The target was mitochondrial succinate dehydrogenase assembly factor 2 from Spirurina.

Target sequence: MRPHSRMLSGLGRFYSSTAVERTGEETEALRARLLYQSKKRGILENDIIIGGFAEEALSGMSREELLEYDSVINGEHMEWDLFYFMSGKKEPPKELQESAVFRRIRDYVKQKSVDVKP

Starting nanobody sequence, numbered sequentially rather than by an antibody scheme: QVQLQESGGGLVQPGGSLRLSCAASGFTVSDANSYWVRQAPEKGLEWVSTIFDDLGLIYYKDSVKGRFTVSRDNAKNTLYLQMNSLKPEDAAQYYCATRIESNPNEIYRGQGTQVTVSS

Folding the sequences together gives this model.
């Protein structure tokens, strides 16, 4: 219900090392969840694109990047809109345009289209 | 209205080659997400390769990468699957399947064409 954010939220800067410690322990579970979710989308197109990107990229992501990735692939967008944003067929909303992780996905898609002959 | 017709299957020896065709009508192949899929006896459908949209995004299942090449001829509204270095495990009924942007909840496929690989 209500997070306990009393005086401790005002002291967050003092506890940055604690945040890093908990980040390390939570990070591997998050990485594993996101890898699984990347391969289990609602359309085959996204299984292939998002799953393929995840296999190449998730192991090298920091927790901050993983959280951003989580918001990209598990956000409010329908799978078809996400496919169109990743492929460049539709202009993504500003939040995705400003996401460095989303840009990495777009670069992955562009690289795959150039590297494979029809 | 939407129709897909596969052809080009047949009997080939291991190491041989075949070229499958998928003639499409009722939609433009460059506007669609297309797949080559296959089904061996008593097995489920397995995707083999893709060619997505006018973007030209092409993916291959690892087991066929380097041996199979998907392509399309927009003037003929036709998809192709060039299969080289065929193995007995490639024997299957091959289908082209497509998802069209205007009807994204439907996947259309043809009747398939049989590929048999035997010595």

All structures and binding effects described here came from computation, not from experiment.

The first round made two replacements in the binder's CDR2 loop, F52→K and I58→W. In the starting design, which served as the reference, F52 lay against target E45 and F83, and I58 against target V116. The variant was predicted to bind much worse, and it could not be placed reliably on the target. A charged lysine may have been a poor substitute for a ring beside target F83, although the bulky tryptophan could also have been responsible.

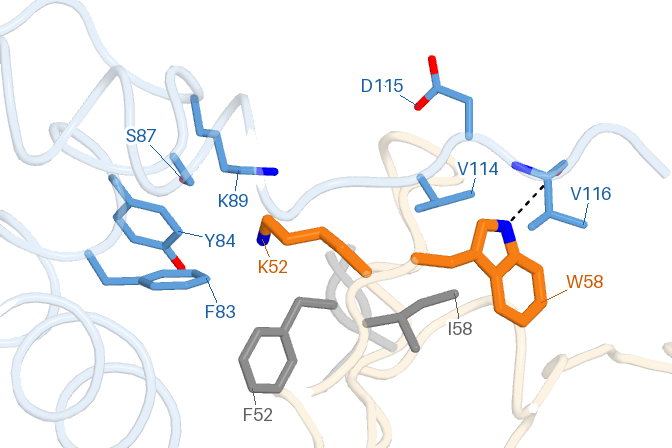
F52→K and I58→W, with old side chains in gray, new ones in orange, and target residues including F83 and V116 in blue. Only one of the repeated predictions is pictured each time, with dashes for its possible hydrogen bonds; the text follows the consensus of the predictions, so the two can differ.

Y35→D and T50→L came next. Binder Y35, in CDR1, touched target L44 and hydrogen-bonded to target E45, while T50, in CDR2, only grazed target I48. A weaker binder was expected, and its position was uncertain. Aspartate would have removed an aromatic surface and brought a negative charge near the target's glutamate, a plausible cost that could not be separated from the leucine's effect.

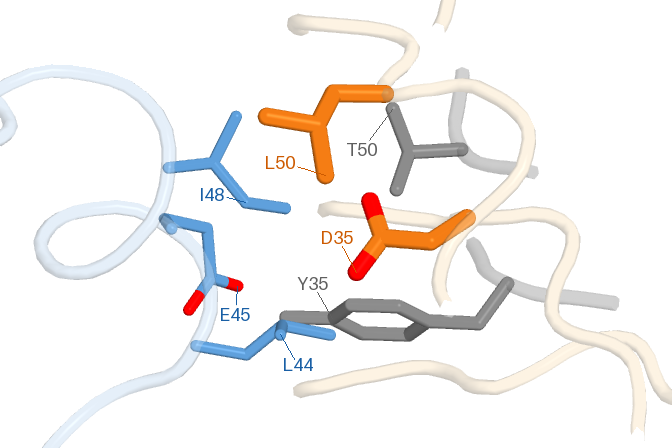
Y35→D and T50→L beside target L44, E45 and I48.

The third round tested N33→Y alone. This CDR1 asparagine hydrogen-bonded to target E45 and rested against target F83. The design was predicted to bind worse and yielded no dependable model of the complex. The site may have suited a short polar amide better than a large ring.

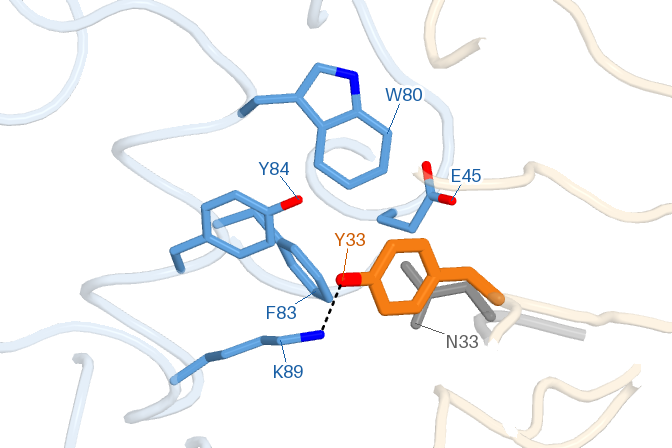
N33→Y near target E45, W80 and F83.

N33→K was then paired with R99→V. Both original residues engaged target E45, with R99 of CDR3 forming a salt bridge to it and also touching target W80. The pair was expected to give a far weaker binder. No trustworthy arrangement emerged, but valine could not have kept the salt bridge, and a positive charge at binder position 33 apparently did not compensate.

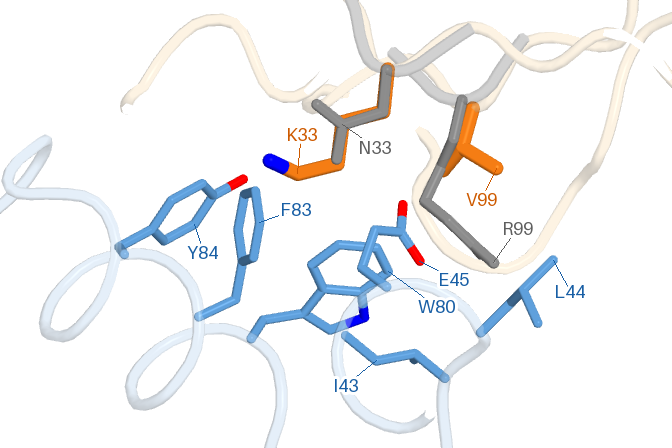
N33→K and R99→V, laid onto the reference pose, with target E45, W80 and F83.

In the fifth round, N33→M changed the same partner of target E45, while D53→E lengthened a CDR2 residue that just reached target K89. Binding was predicted to be worse, with the geometry left unresolved. Methionine's inability to reproduce the amide's hydrogen bond offered one possible explanation.

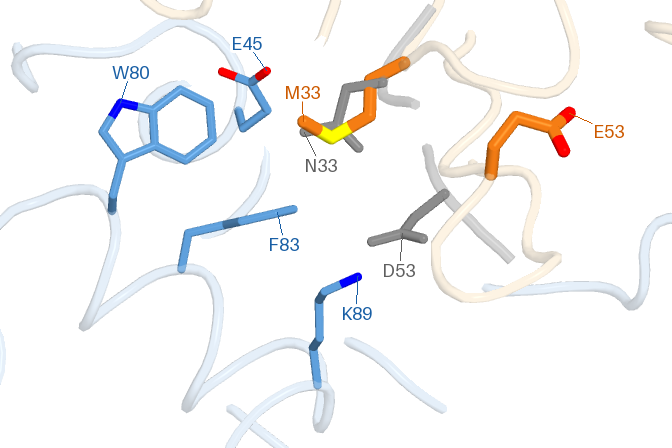
N33→M and D53→E with target E45, W80, F83 and K89.

The sixth round combined L57→I in CDR2 with P104→L in CDR3. L57 had contacted target V109 and S113, and P104 target W80. This variant was predicted to bind much better, and it became the reference. I57 touched target S87 and V109, while L104 stayed against target W80. Nearby, binder L55 and G56 gained backbone hydrogen bonds to target D115 and V114, respectively, and binder F52 reached target I49, although binder W47 lost contact with target L44, and binder L55 with target S87. The β-branched isoleucine may have favored an extended backbone able to pair with the target's C-terminal segment, and leucine may have covered the tryptophan better. Neither replacement was tested alone.

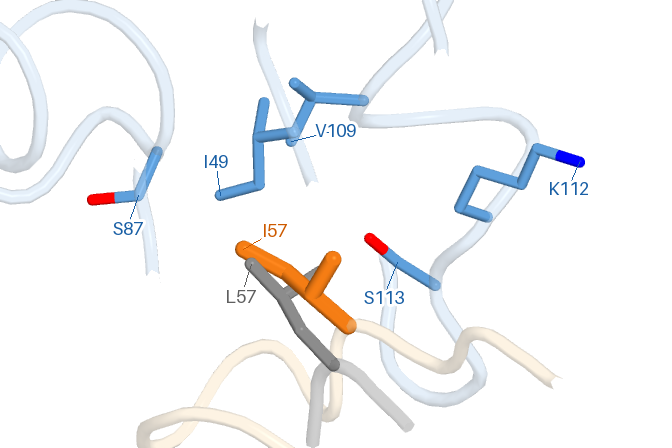
L57→I among target I49, S87, V109, K112 and S113.

Y59→V followed, shortening a CDR2 side chain that had spanned target I48, I49, Y108 and K112. The result was expected to be a stronger binder and was carried forward as the new reference. V59 touched only target I48, and binder I57 no longer met target S87. These reduced contacts did not explain the gain, though a compact side chain may have let the neighboring backbone settle more easily.

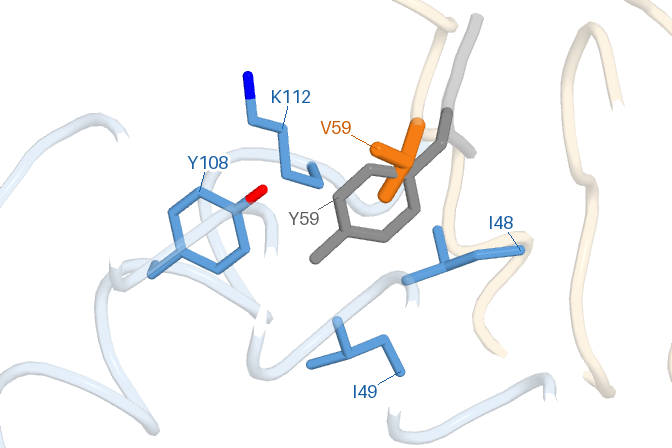
Y59→V with target I48, I49, Y108 and K112.

The eighth round introduced F52→P and V59→L. In the reference, F52 lay against target E45, I49 and F83, and V59 against target I48. Much worse binding was predicted, without a credible placement. Proline would have removed the aromatic ring and could have distorted CDR2, so little could be concluded about leucine at position 59.

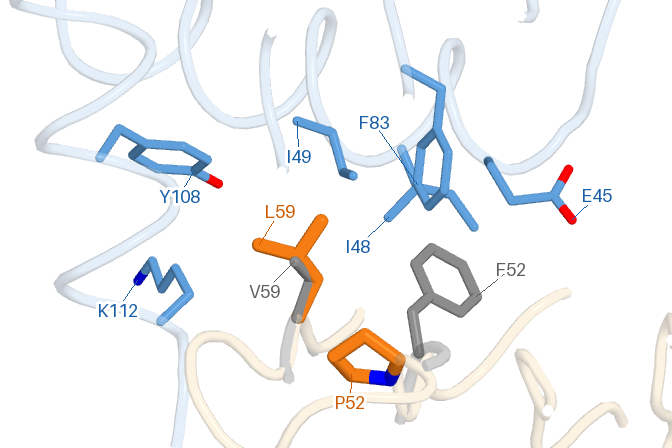
F52→P and V59→L, superimposed on the reference pose, with target E45, I48, I49 and F83.

F52→I was next combined with L55→G. Besides the ring adjoining target F83, this removed a CDR2 leucine that touched target S87, V116 and K117 and whose backbone hydrogen-bonded to target V114 and D115. The variant was expected to be a much weaker binder, and its contacts could not be assigned. Either lost nonpolar surface or a more flexible loop could have contributed.

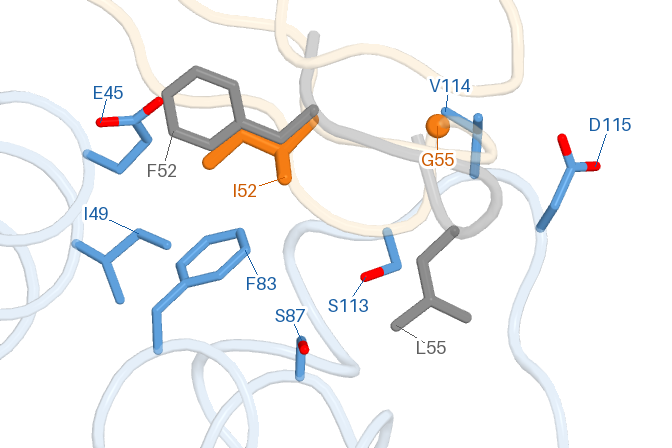
F52→I and L55→G, laid onto the reference pose, with target residues including F83, S87, V114 and D115.

The tenth round made N33→L and D53→Q, at residues that respectively hydrogen-bonded to target E45 and leaned on target K89. The design was predicted to bind far worse. L33 touched target E45 and W80 without a hydrogen bond, and Q53 found no consistent partner. Despite some new CDR2 packing, binder Y35 lost its bond to the backbone of target E45, as did binder L55 with target V114. Added packing seemed a poor exchange for these polar interactions.

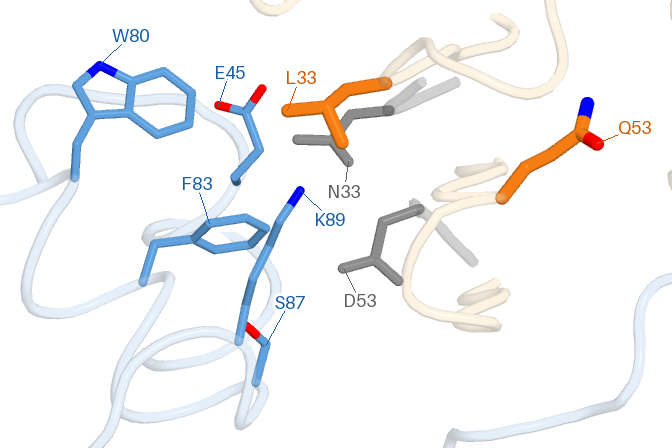
N33→L and D53→Q near target E45, W80 and K89.

G56→I placed a side chain on the CDR2 glycine whose backbone bonded to target V114. This single replacement was expected to make a far weaker binder. I56 kept that bond and packed against the valine, and binder D53 gained a salt bridge to target K89. However, binder L55 lost its backbone bond to target V114, and binder K65 approached the similarly charged target K112. Glycine probably allowed a loop shape that isoleucine could not comfortably adopt.

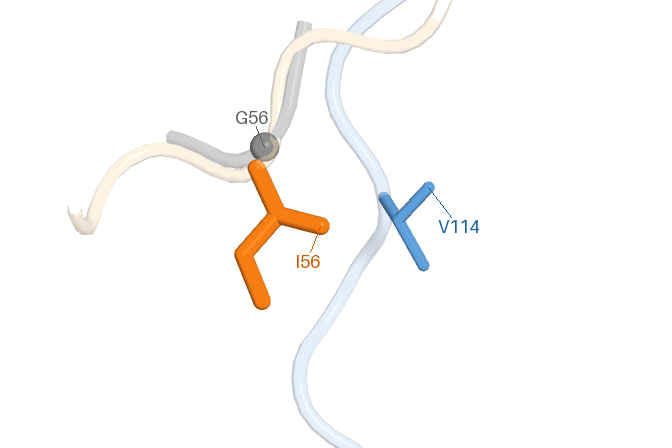
G56→I beside target V114.

The twelfth round tested Y35→K. The tyrosine contacted target L44, E45 and I48, hydrogen-bonding to both the side chain and the backbone of that glutamate. Binding was predicted to be much worse, and no reliable complex was obtained. Although lysine complemented the glutamate's charge, it presumably could not replace a rigid ring that supplied both packing and a well-positioned hydroxyl. The earlier aspartate variant was consistent with this reading.

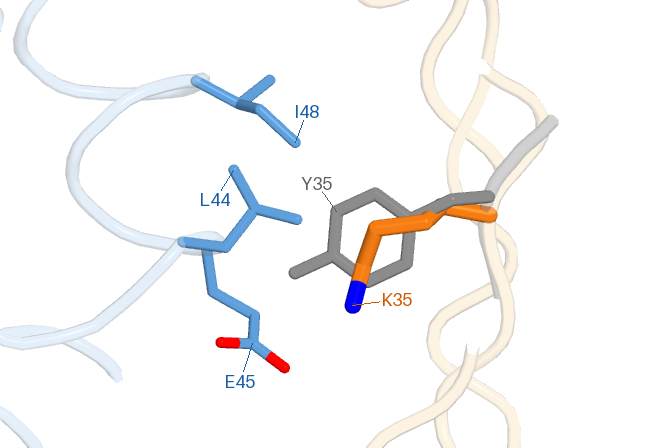
Y35→K with target L44, E45 and I48.

L55→G was then tried with L104→R, replacing the leucines that lay against target S87, V116 and K117 and against target W80, respectively. A much weaker binder was expected. The nanobody shifted, with R104 still on target W80 and now hydrogen-bonded to target Y84, while G55 only skimmed target V114. Binder Y35 lost its bond to the backbone of target E45, and binder K65 neared target K112. New polar contacts apparently failed to offset these changes.

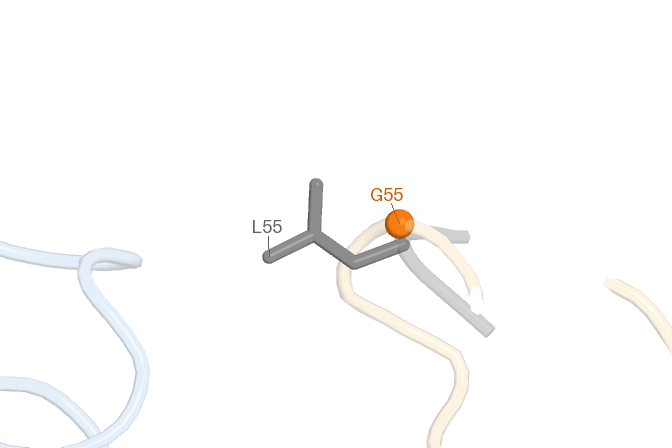
L55→G, with the reference binder laid onto the new pose and no target residue close enough to be drawn.

The fourteenth round joined F52→L to L55→G, altering the binder's contacts with target E45, I49 and F83 and with target S87, V116 and K117. This combination was predicted to bind far worse. L52 retained target E45 and I49 but not F83, and G55 scarcely reached target V114 and V116. Binder Y35 again lost its bond to the target backbone. Every variant with G55 had fared poorly, suggesting that the leucine mattered, although each carried a second replacement.

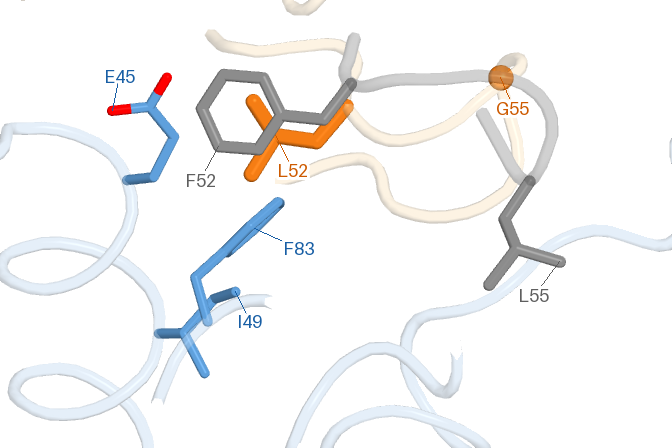
F52→L and L55→G, with the reference binder laid onto the new pose, near target E45, I49 and F83.

N33→F was combined with the reversion I57→L. N33 had bonded to target E45 and touched target F83, while I57 lay against target I49 and V109. The variant was expected to be a much weaker binder. F33 met target W80 and F83 but left E45, and L57 contacted target V109, K112 and S113. Binder Y35 and L55 lost bonds to the backbones of target E45 and V114, respectively. Both replacements may have cost something, since every larger residue tried at position 33 had accompanied a decline, and I57 had arrived with a gain.

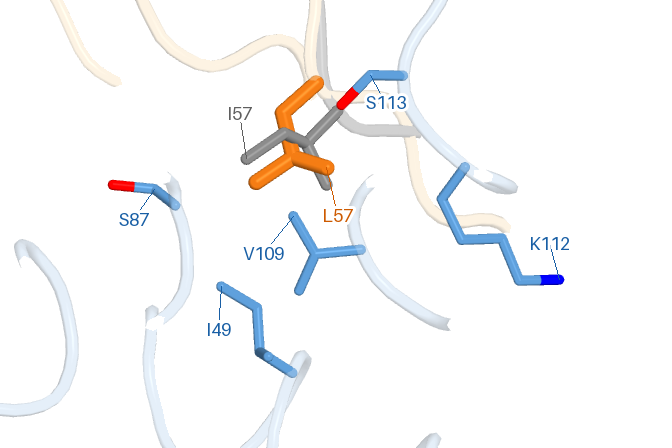
I57→L among target I49, V109, K112 and S113.

The sixteenth round made D53→G, removing the side chain that rested on target K89. The design was predicted to bind much worse and could not be positioned with confidence. Aspartate may have supported the CDR2 turn as well as complementing the lysine, a role that the longer glutamate and glutamine might also have filled poorly.

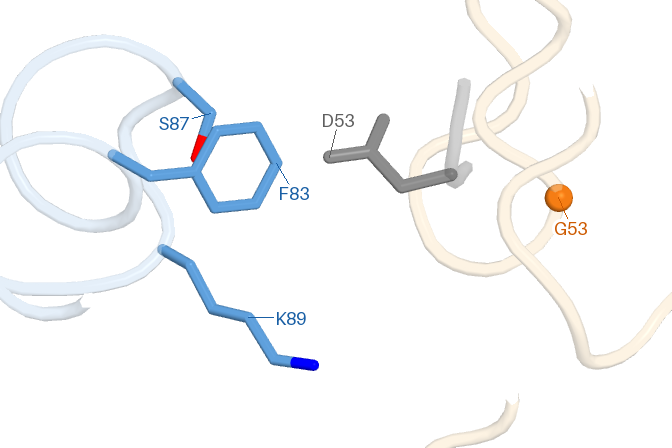
D53→G near target F83, S87 and K89.

The best design overall was that of the seventh round, carrying L57→I, Y59→V and P104→L. It was predicted to bind much better than the starting nanobody, with moderate confidence in the modelled interface.

Its sequence was: QVQLQESGGGLVQPGGSLRLSCAASGFTVSDANSYWVRQAPEKGLEWVSTIFDDLGIIVYKDSVKGRFTVSRDNAKNTLYLQMNSLKPEDAAQYYCATRIESNLNEIYRGQGTQVTVSS

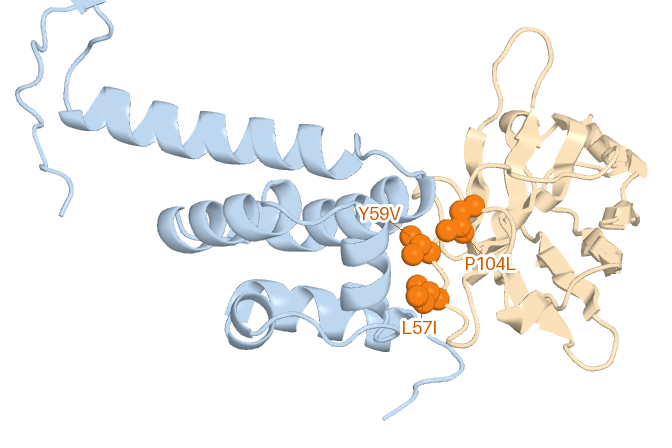
The whole final complex, with the target in pale blue, the binder in pale orange, and side chains that differ from the start as orange spheres.

Taken together, the predictions favored a binder that surrounded target E45 with a small amide at position 33, a tyrosine at 35 and a salt-bridging arginine at 99. Around these, they favored nonpolar packing, with aromatic F52 against target I49 and F83, compact V59 against target I48, and the jointly introduced I57 and L104 against target V109 and W80. In CDR2, the preferred design kept aspartate at 53 beside target K89, and leucine at 55 and glycine at 56, whose backbones paired with target V114 and D115. The predictions disfavored larger side chains at 33, charged ones at 35, glycine at 53 and bulk at 56. On the less direct evidence of paired replacements, they also argued against giving up F52, L55 or R99. Extra contacts were no advantage when they came at the expense of hydrogen bonds to target E45 or to the target's C-terminal backbone.